# Nanobody mutations against an ABC-type transport auxiliary lipoprotein

The target is an ABC-type transport auxiliary lipoprotein component domain-containing protein from Alphaproteobacteria.

Target sequence: MVSTFSVRSLTLMAYIFVFPLQGCLLSTEPAPEDRYYRLQILNNPTPLPIPKFQGIIEVERFVADGVTAGRPIVYSEVNTPNQLKEYHYHFWTEPPTIMLRDQLVSFLRHANIASSVVTPEMRVRSDFSLTGKIYRLERVLGKSSFAIIEMELSLRRPETGELILLRNYSHKGPSNNKGVAGAVSSLKNALSTIYSEFLKDLLEQKL

Starting nanobody, numbered sequentially along the chain: DVQLVESGGGLVQPGGSLRLSCAASESIDKFYLMAWYRQGPGEQRELVAVITTAGSQAYADSVKGRFTISRDNAKNMVYLLMSNLRPEDTAVYYCNRFGDGPWGQGTQVTVSS

Computed backbone of the complex, before any changes:
């Protein structure tokens, strides 16, 4: 009778001791899911019936410095504007230097801006060289959060070195809602605006 | 915003001719494409002709060989010479920067016996 009682008491104490540890393990949260974002322009331009540029425009891979060139989506805070941070679980599907360049290629092809719009990978001799530099592609956190693109776009004749167009573009939009997905939506609209302005600038050039 | 004012429309018999004019409020030198459109009763506005700064032209199939677009950059004018007019050419005709900017009032062309 006594030994049976002692074994039951020891079993109860071991069960109680183990039970709190199991409770702690069950309360751990899983790691956040990685999310990959496209930045795709939805508003295609009306095609020109006659191309502005007779010949081939080659759109080179864009350049960017530091973390802006990486696939992690970047942000800054309004009070520390010179400090860039990366989101841990939010990425572009491609490096911005390729992703933004490919969107411009698609946009200019829909516009029928030239006889052809190509990339260096296609290994076609070109009559015009289009280059770009991304200065900012980020969310800015603050009381009124926003997303911003700042970039430079240029067009030149590679054979002569003639500069046809060089201009800086900057557009921002609100990003207070839906976190990173809302910021990506705002960046999409900013990019569409920049490329529409660039198209207009191209059409105004005297050749 | 550039203002575009169309004129030169009217009533004309089949086989007749008209010359439409478009006066711009500022220089058109920088506008790569200038265009004429038309809109018939109950129809969508359709592209009729375009002209580049260098004078290259394109036409809708329905008007090829009968219509001629021209531009005078010095006078800030765009023209549409319409020849061998048909009843189906009856429409309000509009000048525009290829869909960019505001539309004018247009000029009515009526081709009828």
């Amino acid at each position: 009778m006594v030994s049976t009682f002692s074994v039951r008491s020891l079993t109860l104490m071991a069960y109680i001791f183990v039970f709190p540890l199991q409770g702690c393990l069950l309360s751990t949260e899983p790691a956040p899911e990685d999310r990959y974002y496209r930045l795709q322009i939805l508003n295609n331009p009306t095609p020109l019936p006659i191309p502005k540029f007779q010949g081939i425009i080659e759109v080179e891979r864009f350049v960017a410095d530091g973390v802006t060139a990486g696939r992690p989506i970047v942000y800054s805070e309004v009070n520390t504007p010179n400090q860039l941070k990366e989101y841990h679980y939010h990425f572009w599907t491609e490096p911005p230097t390729i992703m933004l360049r490919d969107q411009l290629v698609s946009f200019l092809r829909h516009a029928n801006i030239a006889s052809s719009v190509v990339t260096p990978e296609m290994r076609v001799r070109s009559d015009f060289s289009l280059t770009g530099k991304i200065y900012r592609l980020e969310r800015v956190l603050g009381k009124s959060s926003f997303a911003i693109i700042e970039m430079e776009l240029s067009l030149r004749r590679p054979e002569t070195g003639e500069l046809i167009l060089l201009r800086n573009y900057s557009h921002k939009g609100p990003s207070n809602n839906k976190g990173v997905a809302g910021a990506v939506s705002s960046l999409k609209n900013a990019l569409s605006t920049i490329y529409s302005e660039f198209l207009k600038d191209l059409l105004e050039q005297k050749l | 915003d550039v203002q575009l004012v169309e004129s030169g429309g009217g009533l004309v018999q089949p086989g007749g001719s008209l010359r439409l004019s478009c006066a711009a409020s500022e220089s058109i030198d920088k506008f790569y494409l200038m265009a004429w459109y038309r809109q018939g009763p109950g129809e969508q506005r359709e592209l009729v002709a375009v002209i580049t700064t260098a004078g290259s032209q394109a036409y809708a199939d329905s008007v090829k060989g009968r219509f001629t677009i021209s531009r005078d950059n010095a006078k800030n004018m765009v023209y549409l010479l319409m020849s061998n007019l048909r009843p189906e050419d009856t429409a309000v005709y509009y000048c525009n920067r290829f869909g960019d900017g505001p539309w004018g009032q247009g000029t009515q062309v009526t081709v009828s016996s």

All structures and binding effects here are computed predictions, and none comes from a laboratory measurement.

## CDR2 and CDR3 along the target's loop

The first design, Ala58Leu, ranks about level with the starting nanobody. Binder Ala58, in CDR2, rests against Ile50 in a target loop, while leucine only grazes Pro49 and Ile50. The extra hydrocarbon apparently finds no snug place to sit, so the start remains the running best.

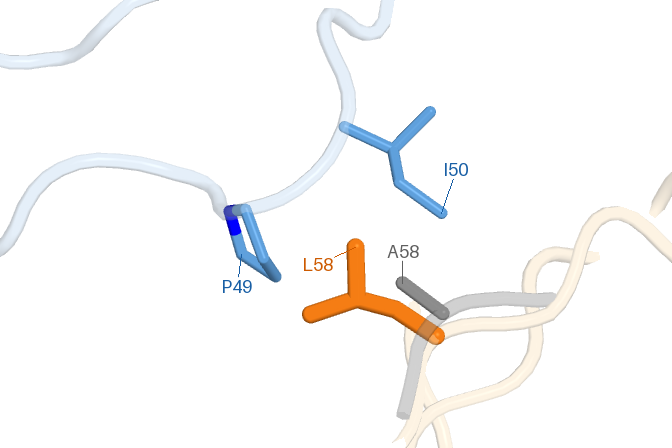
Ala58Leu beside target Pro49 and Ile50, with the old side chain in gray, the new one in orange and target residues in blue. In every panel, a dashed line is a polar contact in that particular model; a bond that most other predictions lack is treated as absent in the text.

Thr52Ile/Phe98Trp/Asp100Glu comes out far behind in the prediction. In the running best, CDR2's Thr52 touches target Ile50. In CDR3, Phe98 lies against target Thr46, Leu48 and Pro49, and Asp100 just reaches Lys200. The variant cannot be placed reliably on the target. All three side chains grow, so crowding is plausible, but none can be singled out.

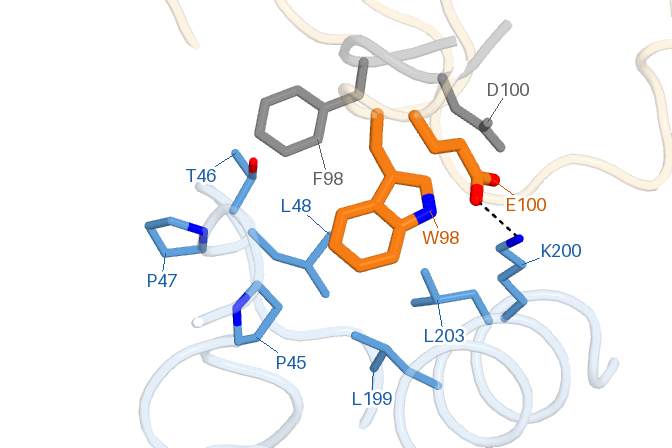
Phe98Trp and Asp100Glu, with target residues including Thr46, Leu48 and Lys200.

With Ala58Lys, the predicted effect is positive. Lysine keeps alanine's contact with target Ile50, adds packing against Pro49 and hydrogen-bonds to the Pro49 backbone. Its flexible carbon chain can lie along a nonpolar surface while its amino group reaches a carbonyl oxygen. Leucine has no such polar tip, which may explain the difference. This design becomes the running best.

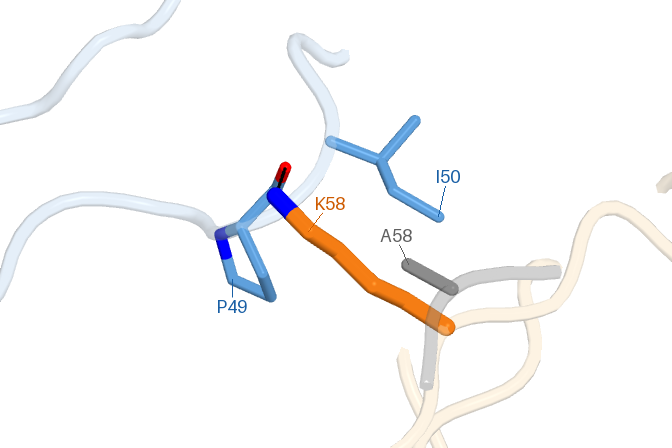
Ala58Lys next to target Pro49 and Ile50.

## CDR1 position 32 and the other loops

Tyr32Glu scores far below the running best. Binder Tyr32, in CDR1, hydrogen-bonds to the backbone of target Ile50 and Pro51 and packs against Pro51, Lys52 and the helix residue Leu203. With glutamate, the prediction finds no dependable binding arrangement. Despite the nearby lysine, a carboxylate seems a poor substitute for a ring among these largely nonpolar neighbours.

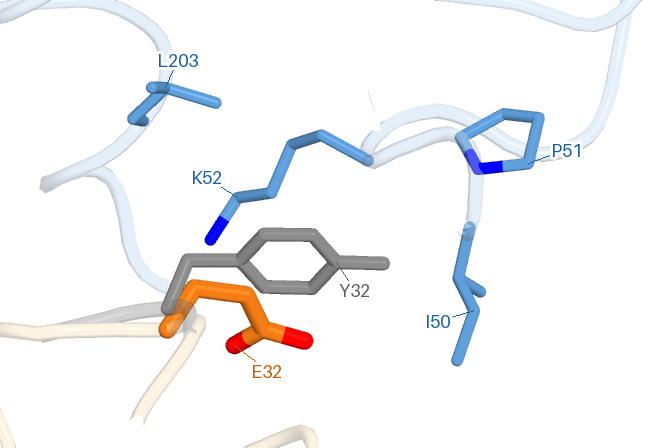
Tyr32Glu laid onto the earlier design's pose, with target Ile50, Pro51, Lys52 and Leu203.

Tyr32Leu/Lys58Gly/Phe98Tyr also ranks much worse. The nanobody binds in a different orientation, where Leu32 has no consistent target contact and Gly58 only brushes Pro49 and Ile50, without lysine's hydrogen bond. Tyr98 leaves the patch formed by target Thr46, Leu48 and Pro49 to pack against Ile50 and Lys52, hydrogen-bonding to the Ile50 backbone and, through its own backbone, to Lys52. These new bonds apparently fail to replace what is lost, though the blame cannot be divided among the mutations.

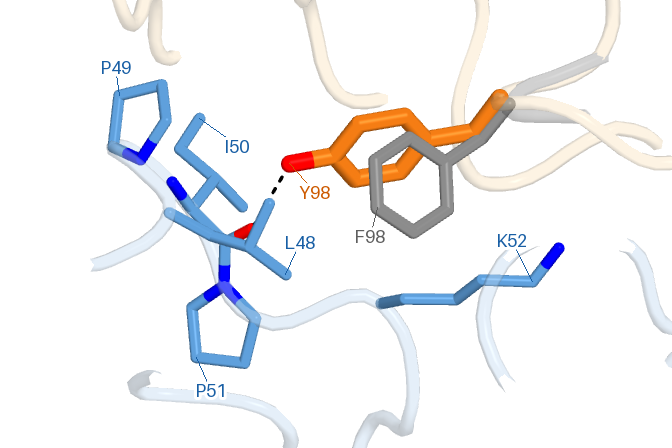
Phe98Tyr with the old binder laid onto the new pose, beside target Leu48 through Lys52.

For Tyr32Asp/Arg97Lys, the predicted effect is strongly negative. Aspartate removes the ring that bridges the target's loop and Leu203. In CDR3, Arg97 sits near the like-charged target Lys200, and lysine retains that positive charge. No trustworthy complex emerges. Given the glutamate result, position 32 is the likelier cause, but Arg97Lys is not tested separately.

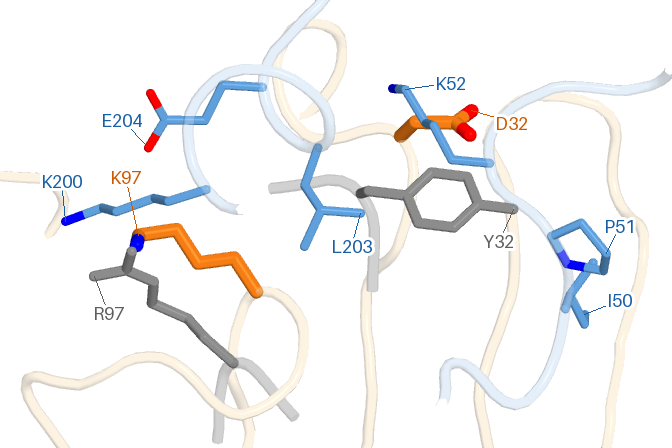
Tyr32Asp and Arg97Lys, with target residues including Ile50, Pro51, Lys200 and Leu203.

## Position 56 and the CDR3 edge near Lys200

Ser56Arg leaves the ranking essentially unchanged. CDR2's Ser56 makes only glancing contact with target Ile50, whereas arginine lies against it. The long side chain fits, but this added packing brings no clear predicted benefit, and the running best keeps serine.

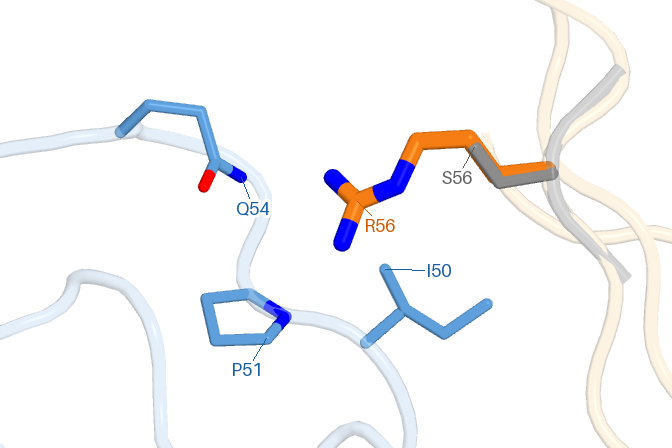
Ser56Arg near target Ile50, Pro51 and Gln54.

Asp100Ser comes out about even with the running best. In the Lys58 background, binder Asp100 forms a salt bridge with target Lys200. Serine loses it and makes no lasting contact of its own, while Phe98 picks up a contact with target Pro47. Either the bridge is worth little, as is common for exposed ion pairs, or the new packing offsets its loss. Asp100 stays.

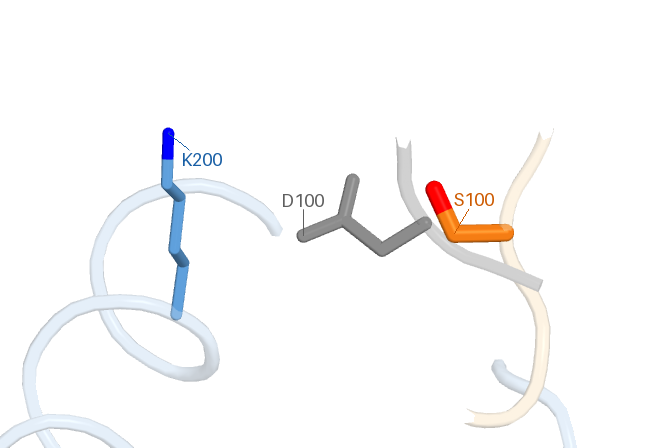
Asp100Ser and target Lys200.

Val50Met/Asp100Tyr falls far behind in the prediction. Binder Val50, in CDR2, packs against target Pro49, and Asp100 pairs with Lys200, but the variant has no reliable placement. Since serine at 100 is tolerated, losing the salt bridge is unlikely to be the whole explanation. The longer methionine, the bulky tyrosine or both may fit poorly.

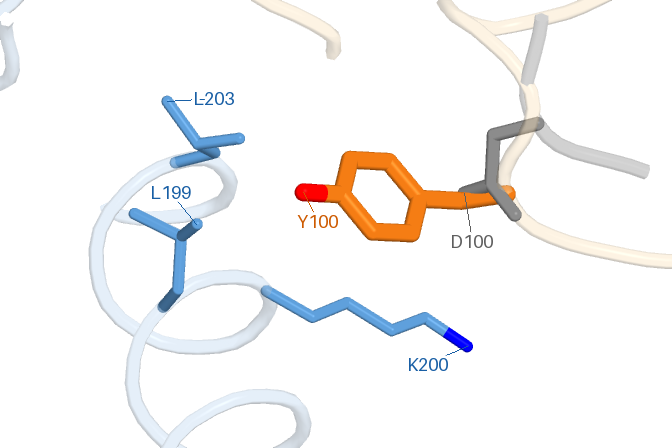
Asp100Tyr near target Leu199, Lys200 and Leu203.

## The Thr46 to Pro49 patch and the helix edge

Phe98Leu scores well below the running best, a large drop for a single mutation. Leucine still touches target Leu48 and Pro49 but no longer reaches Thr46, and binder Tyr32 loses its hydrogen bond to the Ile50 backbone. Hydrophobicity alone seems insufficient here. Phenylalanine's broad, flat face probably covers this stretch better and helps seat the rest of the nanobody.

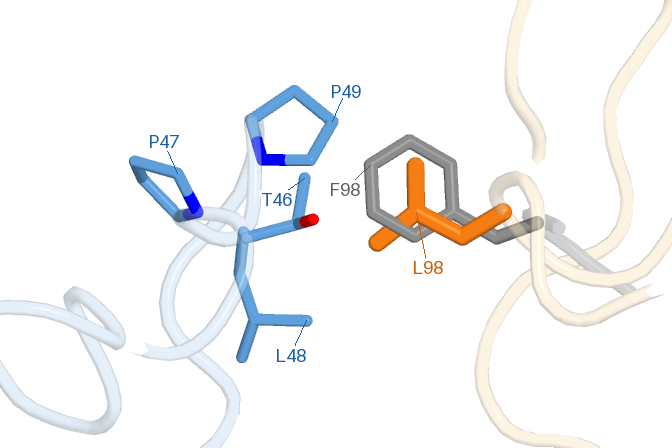
Phe98Leu against target Thr46, Pro47, Leu48 and Pro49.

Lys30Arg/Ser56Gly makes no appreciable difference to the ranking. CDR1's Lys30 skims target Leu203 and Glu204, and arginine forms a salt bridge with Glu204. Gly56, like serine, hardly meets Ile50. An ion pair at this margin may be worth little, although the glycine could mask a gain. Neither mutation is carried forward.

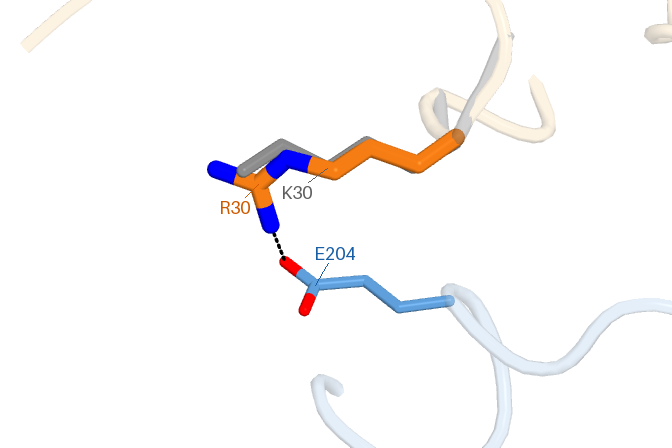
Lys30Arg and target Glu204.

The predicted effect of Phe98Val is heavily negative. Of phenylalanine's partners, target Thr46, Leu48 and Pro49, valine retains only Pro49. Binder Leu33 gains contact with Leu48, but Tyr32 again loses its hydrogen bond to Ile50. As with leucine, the smaller aliphatic side chain appears to leave too much of the patch uncovered.

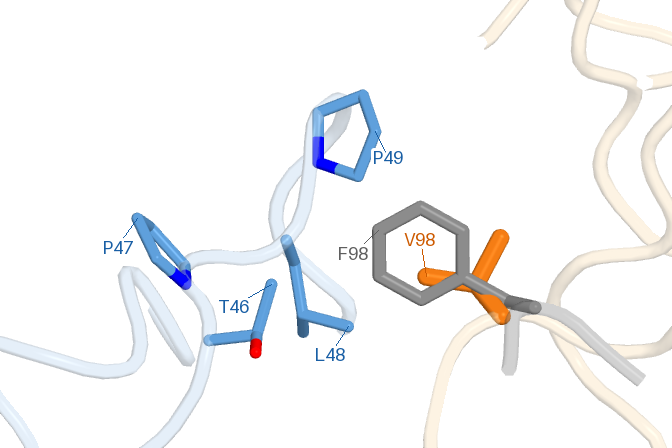
Phe98Val beside target Thr46, Pro47, Leu48 and Pro49.

## CDR1 and CDR2 around Ile50 and Pro51

Tyr32Phe/Thr52Ser/Gln57Thr comes out ahead in the prediction. Phe32 gives up tyrosine's hydrogen bonds but keeps its packing against target Pro51, Lys52 and Leu203 and adds Ile50. In CDR2, Ser52 touches target Ile50 more lightly than threonine does, and position 57 remains marginal. Binder Leu33 shifts from Pro49 to Ile50, and Ser56 now packs against Ile50 too.

No mutation can take the credit alone, but the tyrosine hydroxyl is dispensable in this combination. That suggests the ring is what matters at 32, and that the lost hydrogen bond in the Leu98 and Val98 designs may be a symptom of poorer seating. All three mutations enter the running best.

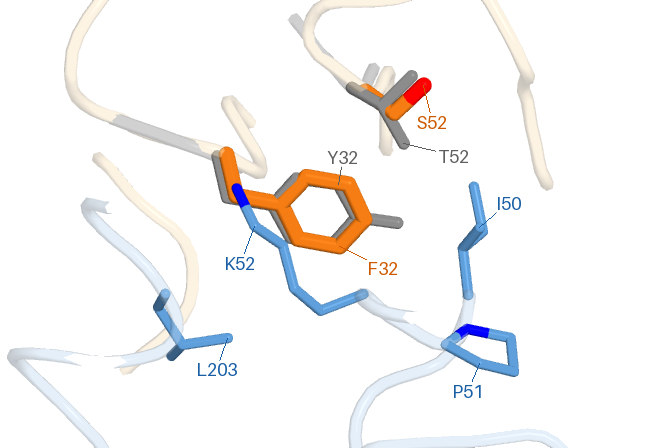
Tyr32Phe and Thr52Ser with target Ile50, Pro51, Lys52 and Leu203.

Ala54Asp/Ser56Arg ranks better than that new running best. Binder Ala54, in CDR2, has no persistent contact, and aspartate only grazes target Gln54. Arg56 keeps serine's contact with Ile50, extends to target Gln54 and hydrogen-bonds to the Pro51 backbone, while binder Leu33 regains Pro49. Arginine thus resembles Lys58, with a chain for packing and a tip for bonding to the backbone.

Ser56Arg alone is neutral in the earlier background, so the gain may depend on Asp54, on the preceding three mutations or on both. The pair is carried forward.

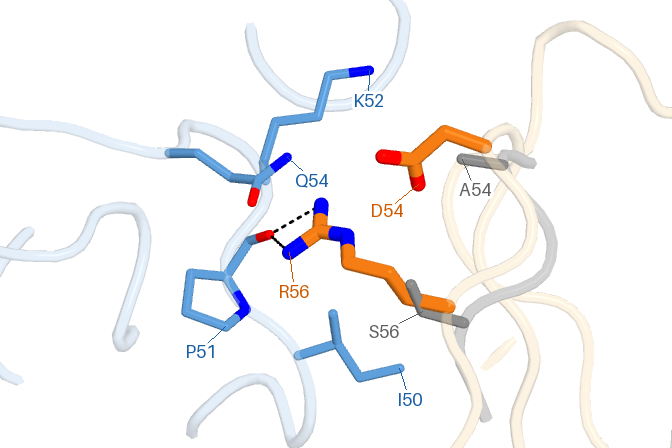
Ser56Arg and Ala54Asp near target Ile50, Pro51, Lys52 and Gln54.

Phe32Trp/Leu33Lys scores far below the running best. Phe32 sits against target Ile50, Pro51, Lys52 and Leu203, and its CDR1 neighbour Leu33 covers Pro49 and Ile50. With both replaced, the prediction settles on no credible arrangement. Tryptophan may be too large, or lysine may put a charge against a nonpolar surface, and this design cannot distinguish the two.

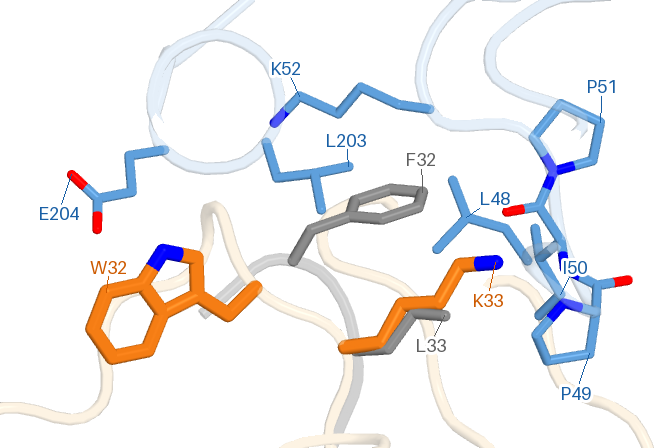
Phe32Trp and Leu33Lys laid onto the earlier design's pose, with target Leu48 through Lys52, Leu203 and Glu204.

## The interface as a whole

The overall best design is Tyr32Phe/Thr52Ser/Ala54Asp/Ser56Arg/Gln57Thr/Ala58Lys. It ranks far better than the starting nanobody, and its interface is predicted with confidence.

Its sequence is: DVQLVESGGGLVQPGGSLRLSCAASESIDKFFLMAWYRQGPGEQRELVAVISTDGRTKYADSVKGRFTISRDNAKNMVYLLMSNLRPEDTAVYYCNRFGDGPWGQGTQVTVSS

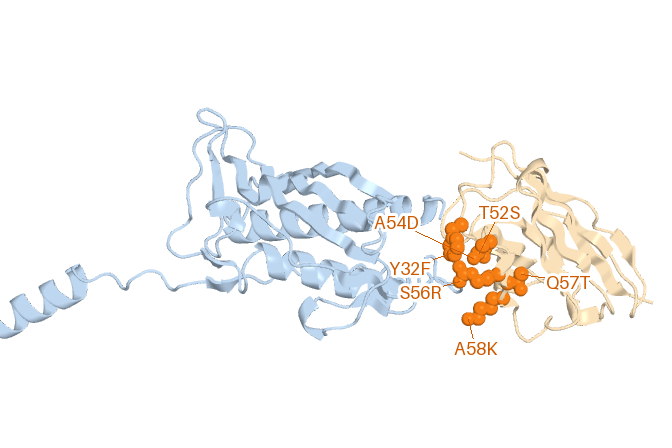
The whole final complex, with the target in pale blue, the binder in pale orange and side chains that differ from the start as orange spheres.

The predictions favor a binder that covers the target's loop from Thr46 to Gln54, centred on Pro49 and Ile50, and reaches across to Leu203. Two aromatic rings carry much of this interface. Binder Phe98 covers Thr46, Leu48 and Pro49, while Phe32 spans Ile50, Pro51, Lys52 and Leu203, with tyrosine also workable at 32. The medium-sized nonpolar side chains of binder Leu33 and Val50 fill in against Pro49 and Ile50.

In CDR2, the predictions favor long side chains that both pack and donate a hydrogen bond to the loop's backbone. Lys58, bonding to Pro49, has the clearest support because it helps as a single mutation. Arg56, bonding to Pro51, appears in an improved design only together with other changes. Salt bridges to target Lys200 or Glu204 show no clear predicted advantage.

The clearest things to avoid are an acidic residue at binder position 32 and a smaller aliphatic one at 98. Leucine or tryptophan at 32, tyrosine or tryptophan at 98, lysine at 33 and methionine at 50 are also suspect, though each is seen only in a poorly ranked combination.